Swaps in a nanobody against a Rhizobiaceae DUF982 domain-containing protein

Target, the DUF982 domain-containing protein: MASVITILFSSRWRRSVNVGTDDLLSLQIRGPADAIRHMRENFRCKSGPTYWHAFELCHAAVRGELQTEFARAPFVAACAEDDAVARGG

Starting nanobody (numbered sequentially, not by an antibody scheme): EVQLVESGGGLVQTGDSLRLSCAASGSDGIIDVMAWFRQAPGKQRELVARVDTSGITDYADFAKVRFTISRDTAKQTVYLQMSSLRPEDTAVYYCAVRWRRKDYWGQGTQVTVSS

Computed backbone of the complex, before any changes:
Amino acid sequence: MASVITILFSSRWRRSVNVGTDDLLSLQIRGPADAIRHMRENFRCKSGPTYWHAFELCHAAVRGELQTEFARAPFVAACAEDDAVARGG
Amino acid sequence: EVQLVESGGGLVQTGDSLRLSCAASGSDGIIDVMAWFRQAPGKQRELVARVDTSGITDYADFAKVRFTISRDTAKQTVYLQMSSLRPEDTAVYYCAVRWRRKDYWGQGTQVTVSS
């Protein structure tokens, strides 16, 4: 059987993840592709098991290897950990 | 620490166009949200438009038809193209950005639209 990797760039979570304060400058992450971009571009710390778990599951979701919704909670956990690192600034 | 420099404001006549620019420096990554706000004398500061890292834009109702926000990620610069300017658009226009959960504001650039 030939494997076809399907890229699901537009896949969305039922509820977006709001990163930071929910105000006029709020950042909404709508799905695993957005989450990957955010983790690559905007995290202060790109290491550790929480970060890599979220990163790997978001990638699997984009490839159609994991249900999209299953990547949301790992991403929320990664955001929370990165938020704790950022408090010193 | 992010620093912002606005430019492009000035005195123009009703019907004219202006392009505001705001260059951001000091970030070591792509800025989360870049936005324009404005404040007219005696009024509250209000959002004009915003754009995020995905390129998703959001506009205040008064701006939807006449104003366009865009960003140049390589230059970390946000623009506001304003068309069909009216006297009620007279205000100080502020660049604002959010980066790694902190907010940064420019000093503002005056736009004055005469009859």

All structures and binding effects here are computed predictions, not bench measurements.

Candidate 1. The binder gets two CDR3 swaps, methionine in place of Arg98 and asparagine in place of Asp103. Arg98 forms a salt bridge with target Asp23 and hydrogen bonds to the backbone of Thr21 and Leu25, while Asp103 rests on target Leu25, close to the like charge of Asp23. This variant is predicted to engage the target more strongly than the starting design, and both swaps carry forward. Met98 lies against target Val19, Gly20, Leu25, Ser26 and Leu27, and Asn103 hydrogen bonds to Thr21, Asp22 and the Leu25 backbone. Filling a greasy patch and removing a repulsion are both plausible gains, but I can't divide the credit.

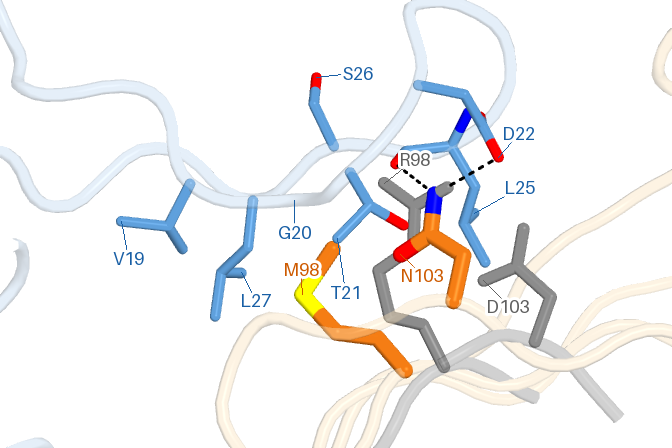
Binder Met98 and Asn103 by target Val19, Asp22, Leu25 and Leu27, with old side chains gray, new ones orange and target residues blue. These views use one predicted model apiece and draw its polar contacts as dashes; a bond that most other predictions lack is treated as absent in the text.

Candidate 2. Glutamate goes in place of the binder's Asp58, a CDR2 residue with no steady target contact. My guess from the prediction is that this strengthens binding, so it joins the best design so far. Glu58 makes no steady contact either, and the contacts don't explain the gain.

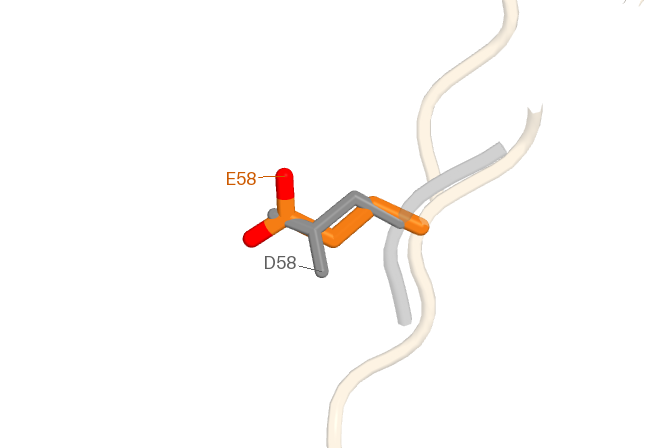
Glutamate in place of binder Asp58, with no target residue near enough to draw.

Candidate 3. Serine goes in place of the binder's Arg101 in CDR3. The arginine forms salt bridges with target Asp82 and Asp83, hydrogen bonds to His38 and the Asn42 backbone, and has Val19, Phe43 and Cys79 around it. The predicted effect, against the best design so far, is strongly unfavorable. Ser101 manages only a hydrogen bond to target Asp83, probably because it has neither the length to fill the site nor the charge to pair with the aspartates.

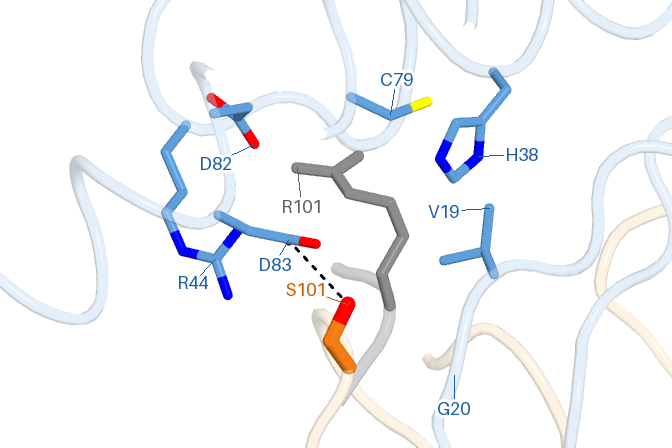
Serine in place of binder Arg101, near target Val19, His38, Asp82 and Asp83.

Candidate 4. The binder takes valine in place of Ala35 in CDR1 and serine in place of Asn103. Ala35 only grazes target Leu25, whereas Asn103 hydrogen bonds to target Thr21, Asp22 and Leu25. Together the swaps yield a looser predicted binder than the best design so far. Val35 now leans on Leu25, but Ser103 hardly reaches the asparagine's partners. I suspect the lost hydrogen bonds, although the valine could contribute too.

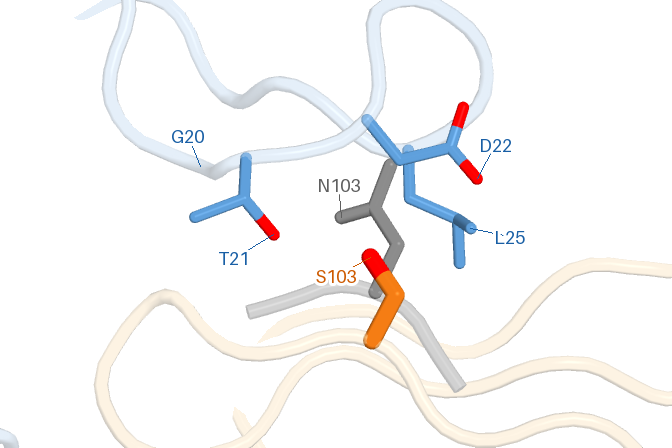
Serine in place of binder Asn103, beside target Gly20, Thr21, Asp22 and Leu25.

Candidate 5. Here the only swap is leucine in place of the binder's Asn103, which is hydrogen bonded into the target loop from Thr21 to Leu25. The variant is predicted to engage less strongly than the best design so far. Leu103 sits against target Asp22 and Leu25 without any hydrogen bonds. Since the two side chains are similar in size, this suggests that the polar amide matters and nonpolar contact is no substitute.

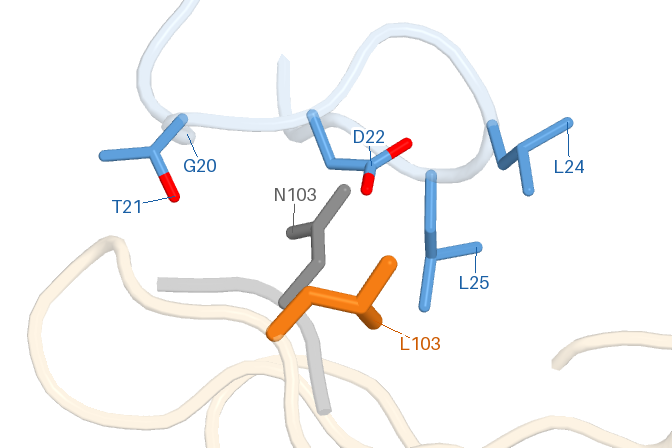
Leucine in place of binder Asn103, beside target Thr21, Asp22, Leu24 and Leu25.

Candidate 6. Serine goes in place of the binder's Lys102, a CDR3 residue resting on target Thr21. I expect from the model that this weakens binding relative to the best design so far. Ser102 trades that contact for a hydrogen bond to target Arg44, and the binder's neighboring Arg101 stops packing against target His38. The lysine may help hold CDR3 in position.

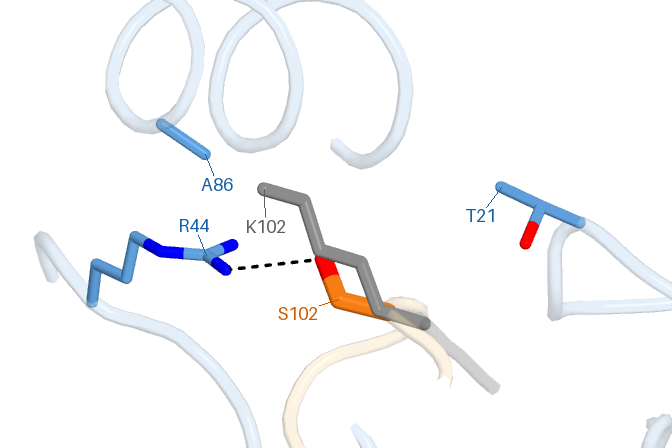
Serine in place of binder Lys102, with target Thr21, Arg44 and Ala86.

Candidate 7. The binder gets tyrosine in place of Arg101 and aspartate in place of Asn103. The arginine pairs with target Asp82 and Asp83, and the asparagine hydrogen bonds to target Thr21, Asp22 and Leu25. The computed effect is very unfavorable next to the best design so far. Tyr101 touches target Val19 and both aspartates and hydrogen bonds to the Cys79 backbone, but cannot form salt bridges. Asp103 loses the hydrogen bonds and brings a negative charge close to target Asp22. Either swap could hurt, as both make the binder more negative opposite acidic residues.

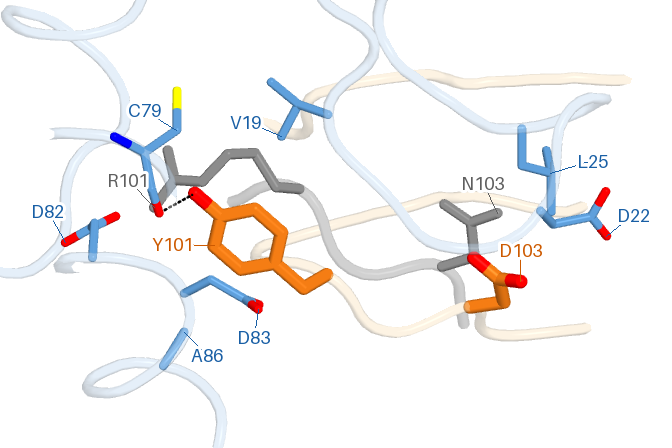
Tyrosine in place of binder Arg101 and aspartate in place of Asn103, with target Asp22, Leu25, Asp82 and Asp83.

Candidate 8. Leucine goes in place of the binder's Arg50 in CDR2, whose one steady contact is a hydrogen bond to the backbone of target Ser26. The swap yields a far looser predicted binder than the best design so far. The modelled complex is too uncertain to read new contacts from. Leucine's side chain cannot donate that hydrogen bond, which may be part of the reason.

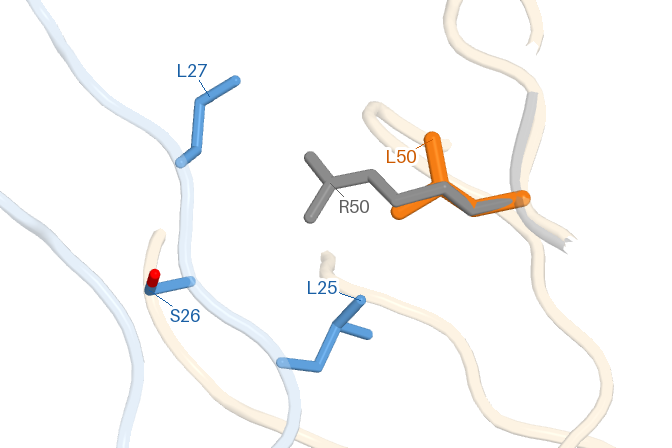
Leucine in place of binder Arg50, laid onto the earlier design's pose beside target Leu25, Ser26 and Leu27.

Candidate 9. Serine goes in place of the binder's Ala96, at the start of CDR3, where it just brushes target Leu25. This variant is modelled as engaging less strongly than the best design so far. Ser96 makes the same glancing contact, while binder Asn103 loses its hydrogen bond to target Asp22. A hydroxyl may be awkward beside the leucine, so that the loop shifts to accommodate it.

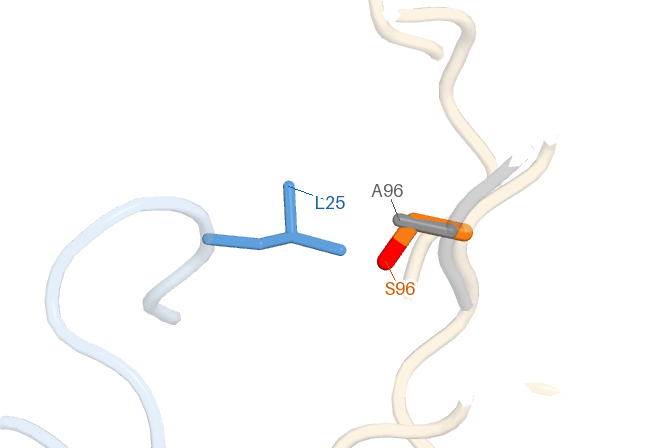
Serine in place of binder Ala96, next to target Leu25.

Candidate 10. Histidine goes in place of the binder's Arg50, the residue bonded to the target's Ser26 backbone. Going by the prediction, my guess is that binding is much weaker than in the best design so far. No reliable pose emerges. Histidine can hydrogen bond but is shorter and mostly uncharged, so this and the leucine result suggest a need for arginine's reach or charge.

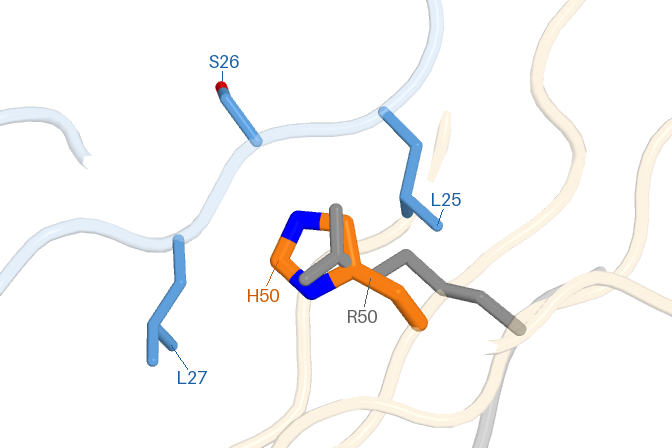
Histidine in place of binder Arg50, with target Leu25, Ser26 and Leu27.

Candidate 11. Phenylalanine goes in place of the binder's Asn103, which touches target Gly20 and bonds to Thr21, Asp22 and Leu25. The predicted effect is strongly unfavorable compared with the best design so far. The model cannot place this variant with confidence. Presumably the ring shares leucine's lack of side-chain hydrogen bonds and is also too bulky for the space.

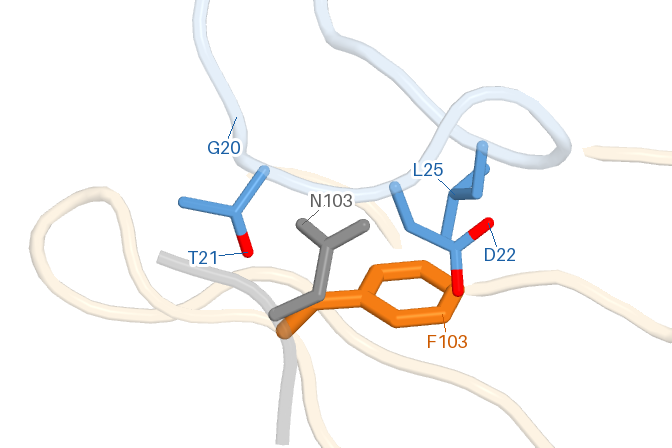
Phenylalanine in place of binder Asn103, with target Gly20, Thr21, Asp22 and Leu25.

Candidate 12. Glutamate goes in place of the binder's Asp32 in CDR1, which lies against target Leu27 and hydrogen bonds to Asn42. The swap yields a tighter predicted binder than the best design so far, and it carries forward. Glu32 keeps those contacts and also reaches target His38. The extra methylene probably lets the same acidic group cover more of the target without giving up its hydrogen bond.

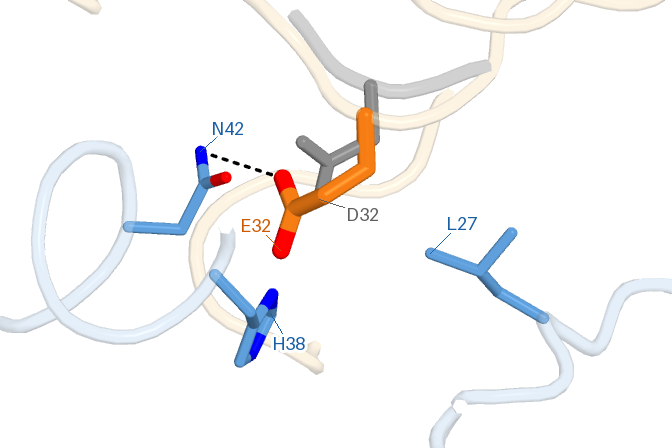
Glutamate in place of binder Asp32, with target Leu27, His38 and Asn42.

Candidate 13. The binder takes leucine in place of Ala35 and asparagine in place of Arg101. The alanine skims target Leu25, and the arginine spans target His38, Asp82 and Asp83. The variant is predicted to engage far less strongly than the best design so far. Its pose is too doubtful to interpret. Losing the arginine could be enough, given the serine result, but crowding by Leu35 can't be excluded.

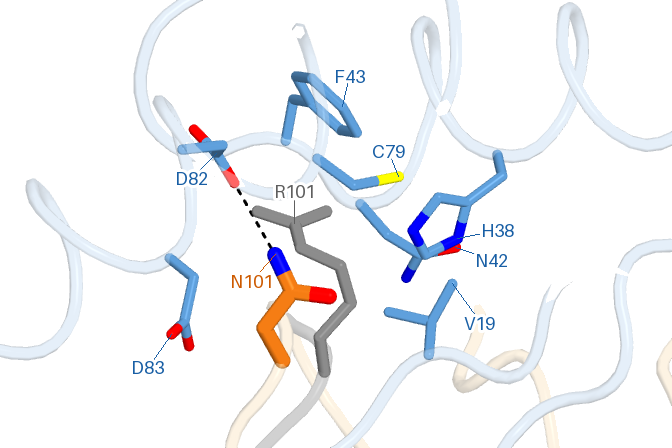
Asparagine in place of binder Arg101, with target His38, Asn42, Asp82 and Asp83.

Candidate 14. Leucine goes in place of the binder's Arg101, which touches target Val19, Phe43 and Cys79 as well as pairing with Asp82 and Asp83. My reading of the prediction is that binding falls well below that of the best design so far. Again there is no trustworthy pose. Leucine might suit the nonpolar part of the site, but it offers the aspartates nothing.

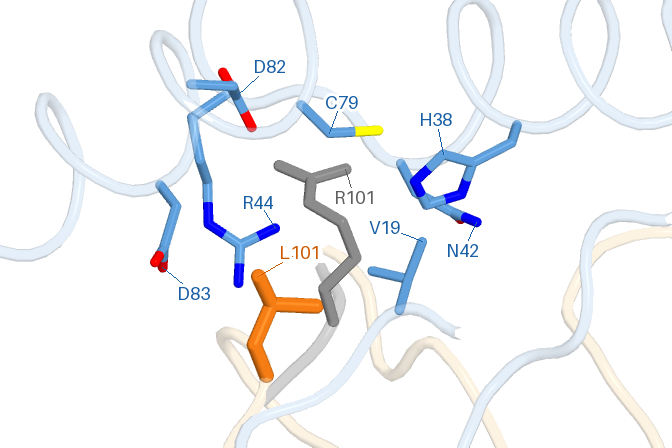
Leucine in place of binder Arg101, with target Val19, His38, Asp82 and Asp83.

Candidate 15. Glycine goes in place of the binder's Met98, which covers target Val19, Gly20, Leu25, Ser26 and Leu27. The computed effect is heavily unfavorable against the best design so far. Gly98 scarcely touches Leu25, and binder Glu32 and Arg101 both lose contact with target His38. Removing the side chain likely leaves the hydrophobic patch unfilled, and glycine's flexibility may also loosen CDR3.

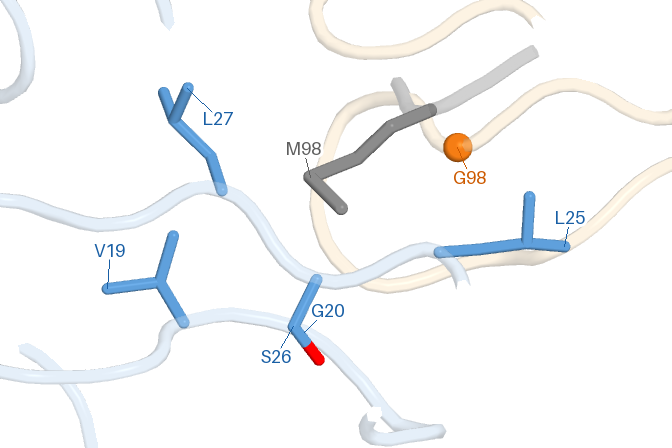
Glycine in place of binder Met98, with target Val19, Gly20, Leu25, Ser26 and Leu27.

Candidate 16. Tryptophan goes in place of the binder's Arg101, the partner of target His38, Asp82 and Asp83. This yields a much looser predicted binder than the best design so far. Trp101 lies against target Val19, Gly20, Cys79, Asp83 and Ala86, with no salt bridges or hydrogen bonds. Bulk apparently can't replace the positive charge, which every substitute tried here lacks.

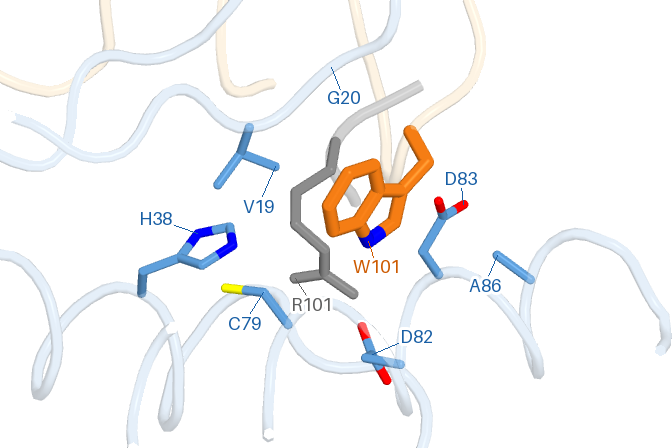
Tryptophan in place of binder Arg101, with target Val19, Cys79, Asp82, Asp83 and Ala86.

Candidate 17. The binder gets aspartate in place of Arg100 and histidine in place of Lys102, both in CDR3. Arg100 lies against target Asn42 and Arg44, despite the latter's like charge, and Lys102 rests on target Thr21. The variant is predicted to engage far less strongly than the best design so far. Asp100 does form a salt bridge with target Arg44, and His102 touches Thr21 and Arg87. However, binder Glu32 loses its hydrogen bond to target Asn42, and Arg101 loses its bond to His38. The new charge pair may come at the cost of displacing the loop, though neither swap can be singled out.

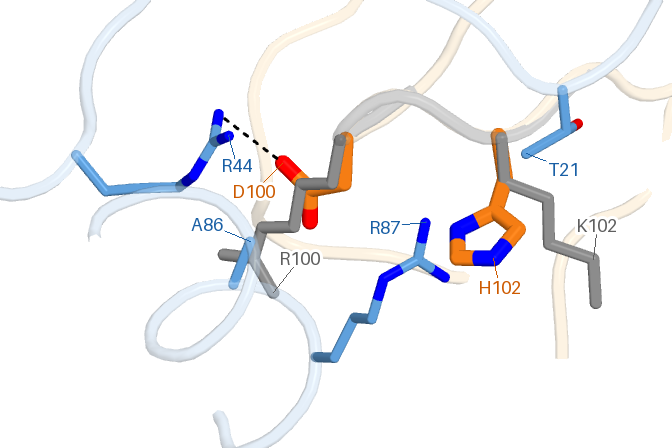
Aspartate in place of binder Arg100 and histidine in place of Lys102, with the old binder laid onto the new pose by target Thr21, Arg44, Ala86 and Arg87.

The best design overall is candidate 12, which carries Glu32, Glu58, Met98 and Asn103. It is predicted to bind far better than the starting nanobody, with a confidently modelled interface.

Final sequence: EVQLVESGGGLVQTGDSLRLSCAASGSDGIIEVMAWFRQAPGKQRELVARVDTSGITEYADFAKVRFTISRDTAKQTVYLQMSSLRPEDTAVYYCAVMWRRKNYWGQGTQVTVSS

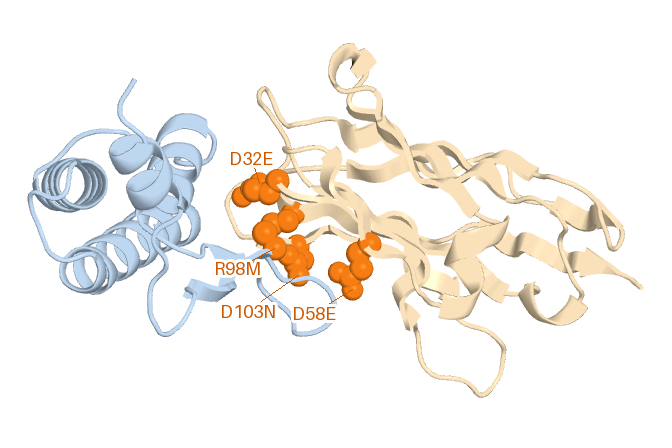
The final complex, target pale blue and binder pale orange, with side chains that differ from the start as orange spheres.

So what does this target want? The predictions favor an interface carried largely by CDR3: arginine at binder position 101 to pair with target Asp82 and Asp83, a flexible hydrophobic side chain like methionine at 98 to cover target Val19, Leu25 and Leu27, and a neutral amide at 103 to hydrogen bond with the loop around target Asp22. Outside CDR3, they favor arginine at binder position 50, reaching the target's Ser26 backbone, and glutamate at 32, reaching target His38 and Asn42. Glutamate at 58 helps for no visible reason. The binder's framework residues Phe37 and Trp105 also rest on target Leu24, though neither is varied here.

In the binder, the predictions argue against uncharged residues at 101, shorter ones at 50, nonpolar ones at 103, glycine at 98, and serine at 96 or 102. Larger residues at 35 and an acid at 100 appear only in unfavorable pairs, so their own effects remain uncertain. A new salt bridge or extra packing seems to be a poor trade when it costs hydrogen bonds already in place.